The starting design was a 67-residue minibinder that laid two helices against its target, a response regulator from Aquimarina (possibly a single domain of that protein).

Target sequence: MKKVKKILLVDDSTATNFFNKTMVQKTDLVEEVVLAKNGKEALDCLYDTTIPDIIFLDINMPVMNGWEFLTEFEKLDIRFKKSTIILMIGAELAPEDMERVKRIPQIKECRGKTLNKEIVTEIVNKYFENVNSVEYTN

Starting binder: PPPLESLSAAELNAYASRRLEPFNRRRRRRRGRGRNERSERRFIRVLERMIELMDEREERERERERQ

In silico complex, binder last:
């Protein structure tokens, strides 16, 4: 079974990033987990050689919050906008923020602030199909 | 609160999630930010212990399924 290559976890809490990384690693479905503590670090990860398959993005962060990250994400060349984004938020979105979420096609779901193995597995299965990536067989 | 060793893996995850809430809210409590880092490091050791218990619970569940 083909594994997800890279997941990016974006949260300003070291404890939350540690816990979520551990839950992702326990699934054994992901080759690499990268952490970012703000939107700027998250953007820097997108300019790396491997674009994350899934981004778990916390909105309420210092330095560059998740909305500011999304603003910059939308400006990127399409090559950098292939990630599935899962917002890690509570139920406190204002109606304007809900409207913005609906307009960004890379945002697939909103979940609570922490992960477990079941949530990670569900998201991987739902959005990362084990699709054959072989372009040429000859 | 019940002892950690009596909790299932799912209950431990829920418990850890609730214990992480203060760290997710630290922007609302900006005083003592440096102390929050030290408190956060200590809490990471607690999280490591809870993860160990989750692993033990999961292993016991797999063993029971094997009969």
């Amino acid at each position: 079974m083909k594994k997800v290559k890279k997941i990016l976890l974006v949260d300003d809490s070291t404890a939350t990033n540690f816990f979520n990384k551990t839950m992702v690693q326990k699934t054994d479905l992901v080759e690499e987990v990268v952490l970012a503590k703000n939107g700027k670090e998250a953007l820097d990860c997108l300019y790396d050689t491997t674009i994350p398959d899934i981004i778990f993005l916390d909105i309420n962060m210092p330095v560059m919050n998740g909305w500011e990250f999304l603003t910059e994400f939308e400006k990127l060349d399409i090559r950098f906008k292939k990630s599935t984004i899962i917002l890690m938020i509570g139920a406190e979105l204002a109606p304007e923020d809900m409207e913005r979420v609906k307009r960004i096609p890379q945002i697939k779901e909103c979940r609570g602030k922490t992960l477990n193995k079941e949530i990670v597995t569900e998201i991987v299965n739902k959005y990362f199909e084990n699709v054959n990536s072989v372009e040429y067989t000859n | 609160p019940p002892p950690l060793e009596s909790l299932s893996a799912a209950e431990l995850n829920a418990y850890a999630s609730r214990r992480l809430e203060p760290f997710n809210r630290r922007r609302r409590r900006r005083r003592g930010r440096g102390r929050n880092e030290r408190s956060e490091r200590r809490f990471i050791r607690v999280l490591e212990r809870m993860i160990e218990l989750m692993d033990e619970r999961e292993e016991r569940e797999r063993e029971r399924e094997r009969q």

All structures here were predicted, and every verdict on binding was computed from them rather than measured.

At the center of the interface, binder Ala16, Leu20, Ile44, Leu47, Ile51 and Met54 covered a largely nonpolar stretch of target helix around Ala15, Phe18 and Phe19. On the binder's first helix, Asn13 and Ser17 hydrogen-bonded to the target loop carrying Thr114 and Leu115. Salt bridges flanked this core, joining binder Arg26 and Arg27 to target Asp12, and binder Asp55 and Glu58 to target lysines. Each variant was built from, and compared with, the best design so far, called the incumbent.

## Variant 1: Glu40→Leu + Glu58→Gln

Binder Glu40 had hydrogen-bonded to target Ser13 and the backbone of Thr14 and Ala15, while binder Glu58 paired with target Lys26 and Lys117. With both replaced, the predicted outcome was a decline in binding. No reliable pose emerged. Lost polar contacts may have mattered, but neither change could be singled out.

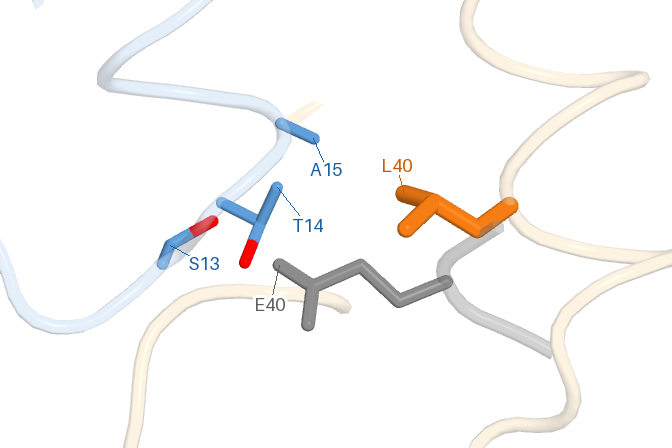
Glu40→Leu, with the old side chain gray, the new one orange, and target Ser13, Thr14 and Ala15 blue. Throughout, dashed lines are the polar contacts of just the one model drawn; only those that persist from model to model count as bonds in the text.

## Variant 2: Asn13→Asp + Arg26→Gln

Binder Asn13 had touched target Phe19 and bonded to the Leu115 backbone, and binder Arg26 had paired with target Asp12. Incorporating these changes reduced predicted affinity and left the binder's placement uncertain. Removing a salt bridge or putting a carboxylate beside an aromatic ring could each have been costly.

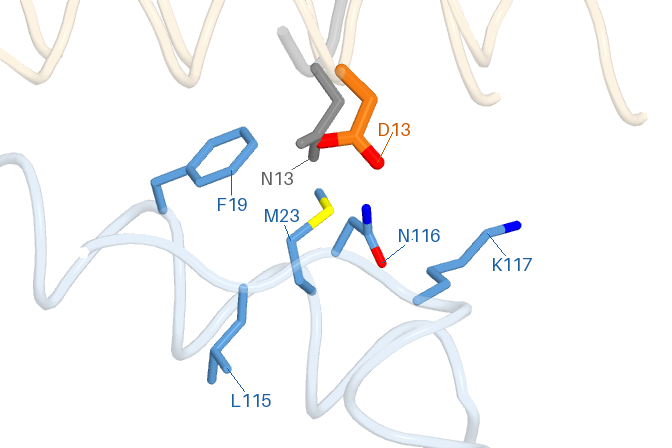
Asn13→Asp near target Phe19, Leu115 and Asn116.

## Variant 3: Asn13→Trp + Glu40→Thr

These changes replaced the asparagine beside target Phe19 and the glutamate bonded around target Ser13. The variant was predicted to bind more strongly and became the incumbent. Binder Trp13 kept the Phe19 contact and the backbone bond while spreading over target Thr114, Leu115 and Asn116. Binder Thr40 simply rested against target Thr14, so the glutamate's hydrogen bonds were dispensable here. The broad indole ring plausibly supplied the gain, although it was not tested alone.

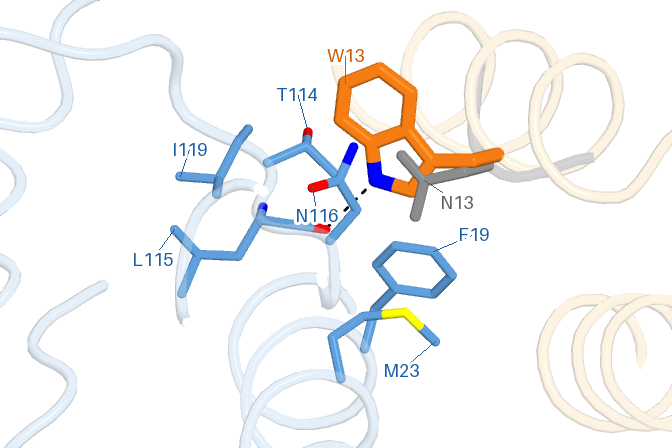
Asn13→Trp among target Phe19, Thr114, Leu115 and Asn116.

## Variant 4: Ser17→Leu

Binder Ser17 had sat against target Thr114 and hydrogen-bonded to it. The leucine variant was modelled as binding far less tightly than the incumbent, with no dependable pose. Leucine has no hydroxyl and was probably too bulky for this close approach to the loop.

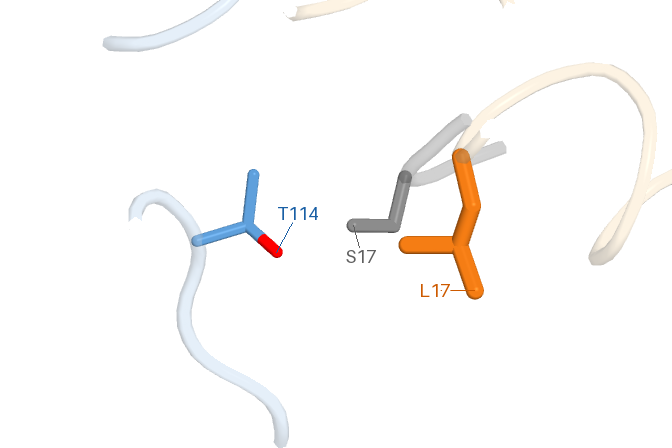
Ser17→Leu beside target Thr114.

## Variant 5: Leu47→Gln + Glu48→Asp

Binder Leu47 had contacted target Ala15, Phe18 and Phe19, and binder Glu48 had leaned on the same Phe18 ring. By prediction, this variant probably bound less strongly. Its position was unresolved, but a polar amide in the core and a shorter neighbor may both have covered the phenylalanines poorly.

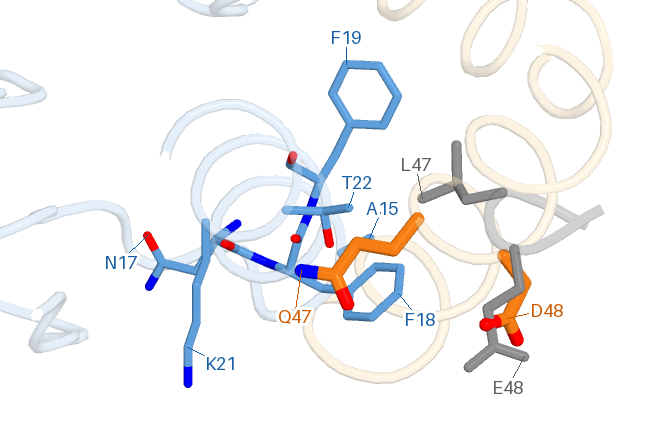
Leu47→Gln + Glu48→Asp laid onto the earlier pose, near target Ala15, Phe18 and Phe19.

## Variant 6: Arg30→Met

Binder Arg30, on the first helix, had no lasting contact with the target. The computed result of changing it was a large improvement, and Met30 was carried forward. The methionine made no lasting contact either. Elsewhere, binder Phe23 gained a contact with target Ala15, and binder Met54 lost one with target Met23. These small shifts did not explain so large a gain.

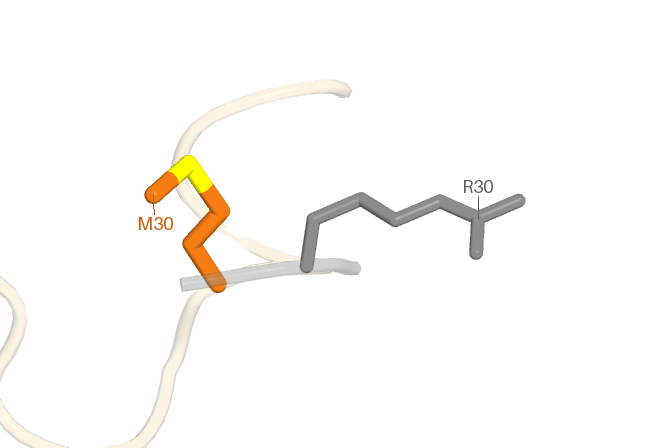
Arg30→Met, with no target residue close enough to draw.

## Variant 7: Ser17→Leu + Glu58→Tyr

In the incumbent, Ser17 bonded to target Thr114 and Glu58 paired with target Lys117. Introducing leucine and tyrosine sharply reduced expected affinity, and no convincing pose was found. Ser17→Leu had already done comparable damage alone, so little could be learned about the tyrosine.

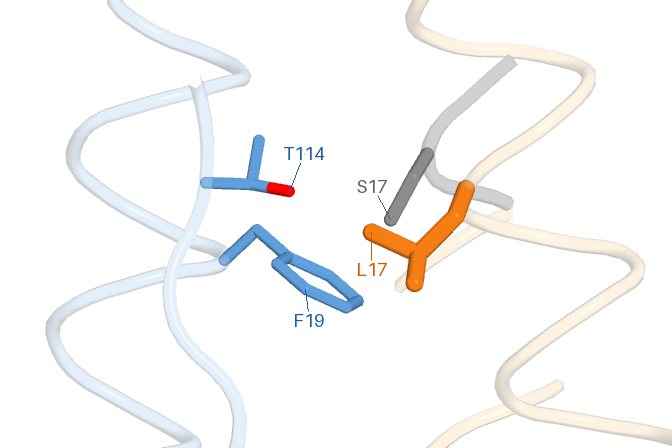
Ser17→Leu near target Phe19 and Thr114.

## Variant 8: Arg27→Lys + Phe43→Ile

Binder Arg27 by now only grazed target Asp12, Ser13 and Thr14, while binder Phe43 lay on target Ala15. This variant was computed to bind far less strongly than the incumbent. Lys27 held no steady contact, and Ile43 scarcely reached the alanine. Binder Phe23 also left that alanine, and binder Asn24 lost its bond to target Ser13. This end of the interface seemed to have loosened, through either change or both.

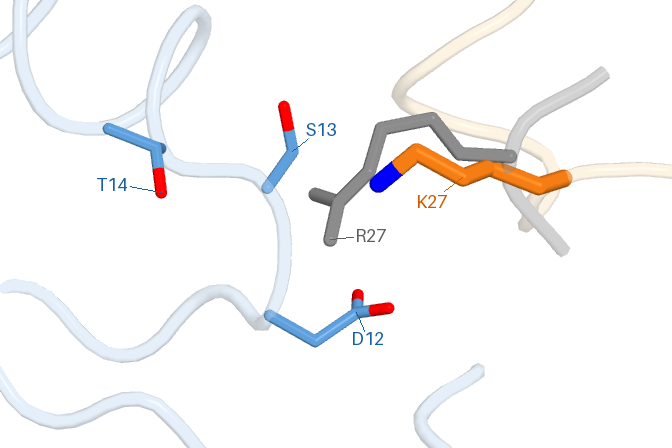
Arg27→Lys near target Asp12, Ser13 and Thr14.

## Variant 9: Glu21→Asp

Binder Glu21 had merely brushed target Lys113. The aspartate variant was predicted to bind much less tightly and could not be placed with confidence. So faint a contact did not account for this. Aspartate favors helices less than glutamate does, and may have unsettled the first helix.

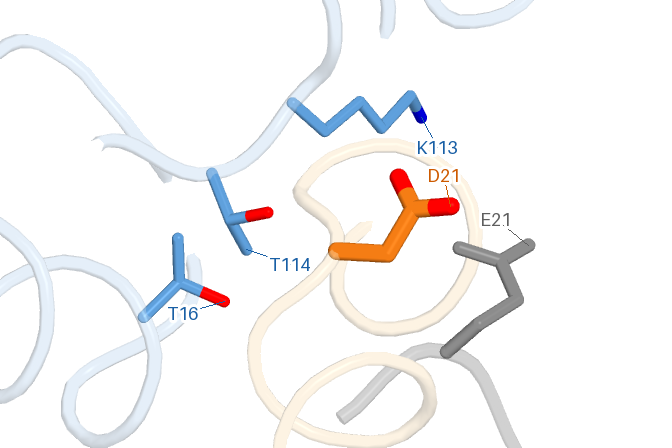
Glu21→Asp laid onto the earlier pose, near target Thr16, Lys113 and Thr114.

## Variant 10: Leu20→Ile + Glu48→Arg

Binder Leu20 had touched target Ala15, Thr16 and Phe19, and binder Glu48 had touched target Phe18. The modelling suggested that this variant bound more strongly, and both changes were kept. Ile20 retained the Thr16 and Phe19 contacts, and Arg48 stayed on Phe18. Isoleucine may have fitted more snugly, or arginine may have suited the ring better than an acid, but the contacts did not settle which.

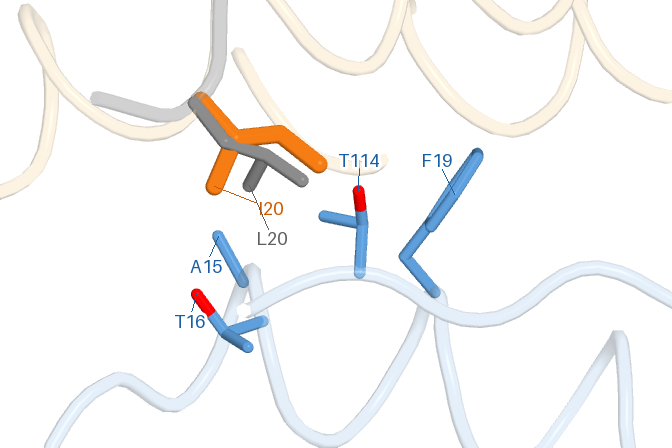
Leu20→Ile near target Ala15, Thr16 and Phe19.

## Variant 11: Arg48→Gln

The binder's new Arg48, lying against target Phe18, was changed to glutamine. Predicted binding was essentially unchanged, so arginine stayed. Glutamine touched the same ring, suggesting that a positive charge was not required there.

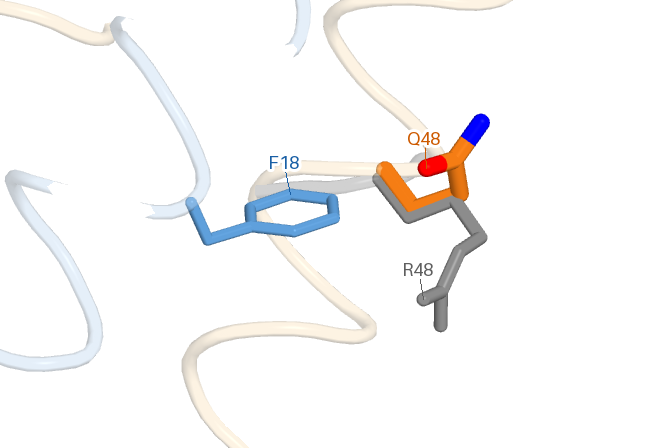
Arg48→Gln beside target Phe18.

## Variant 12: Met54→Phe

Binder Met54 lay against target Phe19 and Met23 in the incumbent. Incorporating phenylalanine greatly reduced computed affinity. Phe54 met target Lys26 instead, and binder Trp13 lost its contacts with target Thr114 and Leu115, including the backbone bond. The rigid ring probably could not fit where flexible methionine had, and so disturbed the tryptophan.

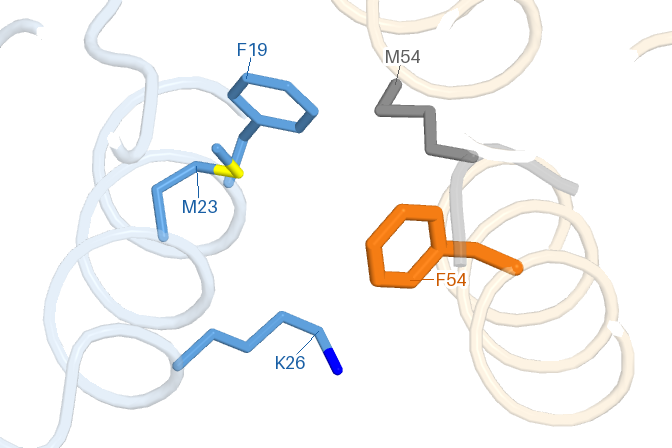
Met54→Phe near target Phe19, Met23 and Lys26.

## Variant 13: Pro3→Asp + Pro22→Arg

Neither binder proline, Pro3 in a loop or Pro22 in the first helix, had steadily touched the target. The variant was predicted to bind more strongly than the incumbent and replaced it. The new residues also stayed off the interface, so contacts offered no explanation. Removing a proline from within a helix may have steadied it, though the two changes were not separated.

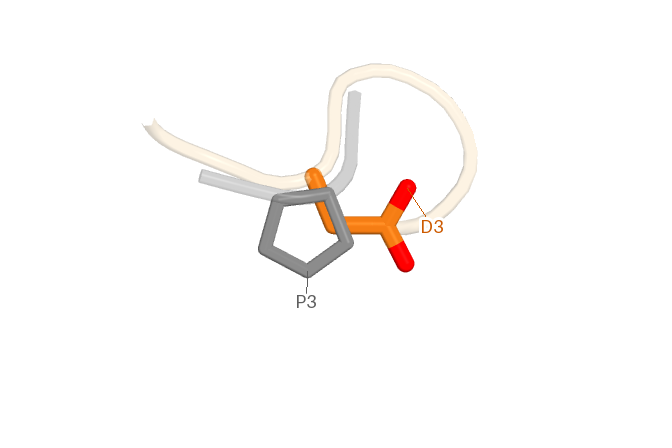
Pro3→Asp, with no target residue near enough to show.

## Variant 14: Glu21→Ala + Glu63→Ala

Neither binder glutamate had a persistent target contact at this stage. The variant was modelled as binding about as tightly as the incumbent and was not adopted. The alanines likewise made no steady contact. Tolerance of helix-friendly alanine at position 21 supported the idea that aspartate had harmed the helix.

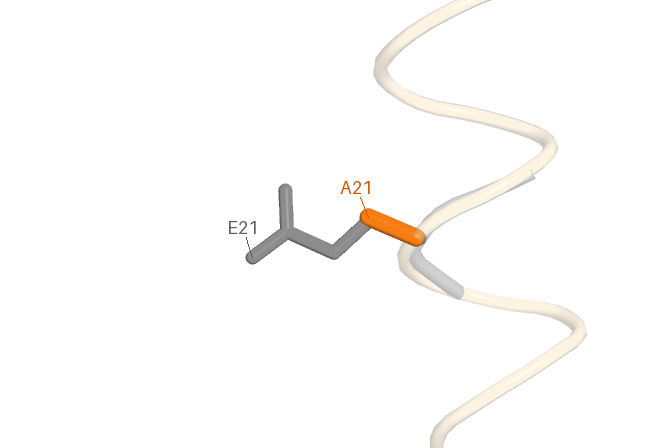
Glu21→Ala, with no target residue within drawing range.

## Variant 15: Asn36→Gly

Binder Asn36, on the second helix, had no regular partner on the target. The glycine variant was expected to bind about as strongly, and the incumbent stood. Glycine gained no contact, and this side chain apparently mattered little.

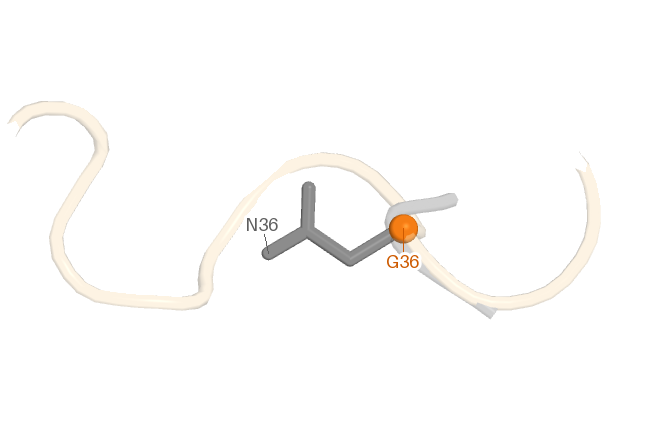
Asn36→Gly, with no target residue close enough to appear.

## Variant 16: Ala16→Ile + Met54→Leu

Binder Ala16 had touched target Phe19, and binder Met54 had touched target Met23. The computed outcome was no appreciable change in binding, and neither replacement was kept. Both new residues held the same partners. Leucine seemed to fit position 54 in a way that the larger phenylalanine had not.

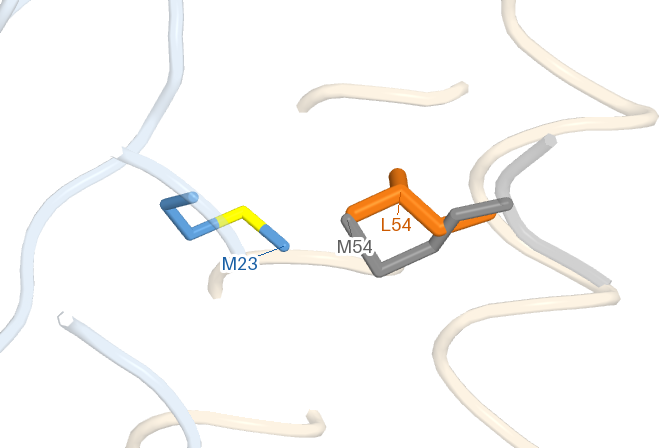
Met54→Leu beside target Met23.

## Variant 17: Ala16→Ile + Glu37→Arg

Binder Ala16 rested on target Phe19, whereas binder Glu37 had no stable contact. Making both changes left predicted affinity about the same, and the incumbent remained. Ile16 again met Phe19, and Arg37 found no partner. Position 16 appeared to accept extra bulk without profiting from it.

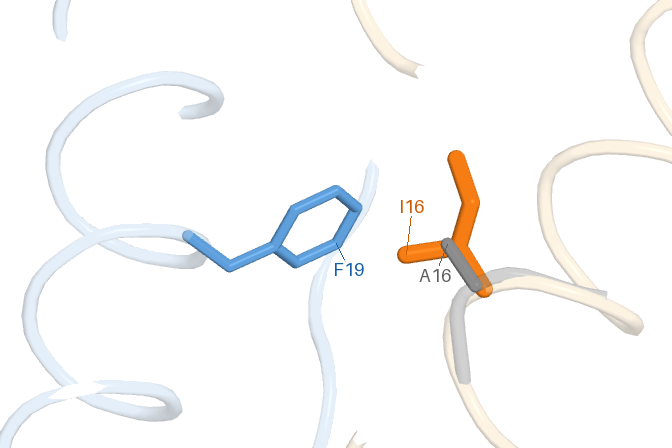
Ala16→Ile beside target Phe19.

## Variant 18: Ser17→Tyr + Ile20→Met

Binder Ser17 had bonded to target Thr114, and binder Ile20 had covered target Thr16 and Phe19. The variant was predicted to bind far less strongly than the incumbent. Both new residues reached further, Tyr17 to target Leu115 and Asn116 and Met20 to target Ala15 and Thr114. However, the serine's hydrogen bond vanished, the binder shifted, and its Trp13 lost contact with target Phe19 and Thr114 as well as the bond to Leu115. The added bulk probably pushed the tryptophan out of its site.

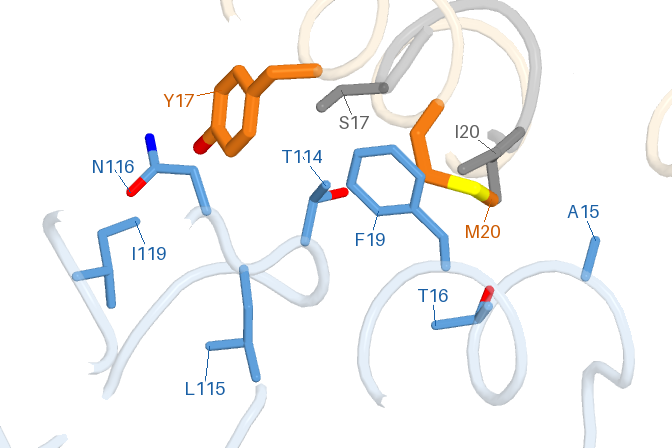
Ser17→Tyr + Ile20→Met near target Thr16, Phe19, Thr114 and Leu115.

## Variant 19: Glu65→Ala

Binder Glu65, near the end of the second helix, had no sustained target contact. The alanine variant was computed to bind about as tightly and was set aside. Alanine made no such contact either, consistent with a position outside the interface.

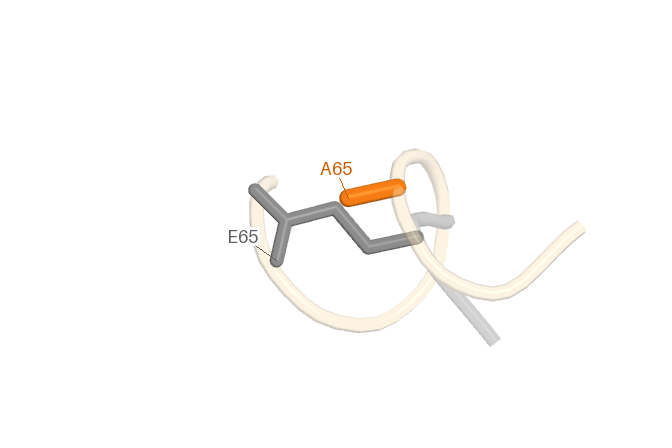
Glu65→Ala, with no target residue near enough to draw.

## The final design and what the target favored

The best design overall was variant 13, predicted to bind far better than the start. It carried Pro3→Asp + Asn13→Trp + Leu20→Ile + Pro22→Arg + Arg30→Met + Glu40→Thr + Glu48→Arg.

Final binder: PPDLESLSAAELWAYASRRIERFNRRRRRMRGRGRNERSTRRFIRVLRRMIELMDEREERERERERQ

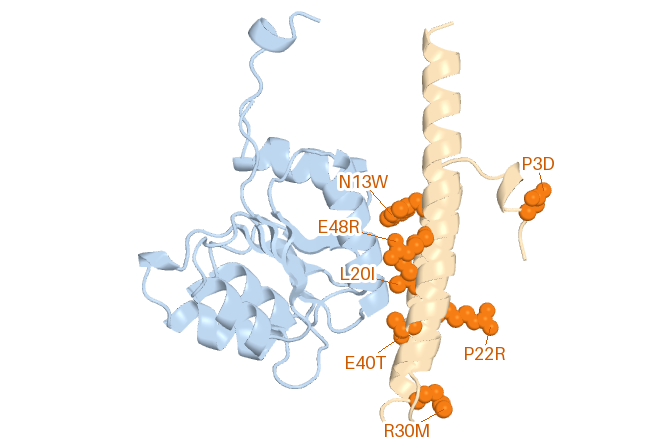
The final complex, with the target pale blue, the binder pale orange and side chains that differ from the start as orange spheres.

The predictions favored a large aromatic residue at binder position 13, where tryptophan bridged target Phe19, Ile119 and the loop from Thr114 to Asn116. One helical turn away, they favored a small hydrogen-bonding residue, Ser17, against target Thr114.

They also favored nonpolar cover for the target helix: binder Ala16, Ile20 and Ile51 around target Phe19, binder Phe23 and Phe43 on target Ala15, and binder Ile44 and Leu47 on target Phe18. Binder position 48 accepted arginine or glutamine against Phe18, and position 54 accepted methionine or leucine against target Met23. At the rim, binder Asn24 bonded to target Ser13 and Thr16, binder Arg27 and Arg31 paired with target Asp12, and binder Asp55 and Glu58 paired with target Lys26 and Lys117, although no variant isolated these links.

The predictions disfavored bulk at binder position 17, phenylalanine at 54 and aspartate at 21, along with paired changes that made 47 polar or removed the ring at 43. Away from the interface, they favored Met30 and the joint replacement of Pro3 and Pro22, possibly because this target was best served by helices that held their contact residues steadily in place.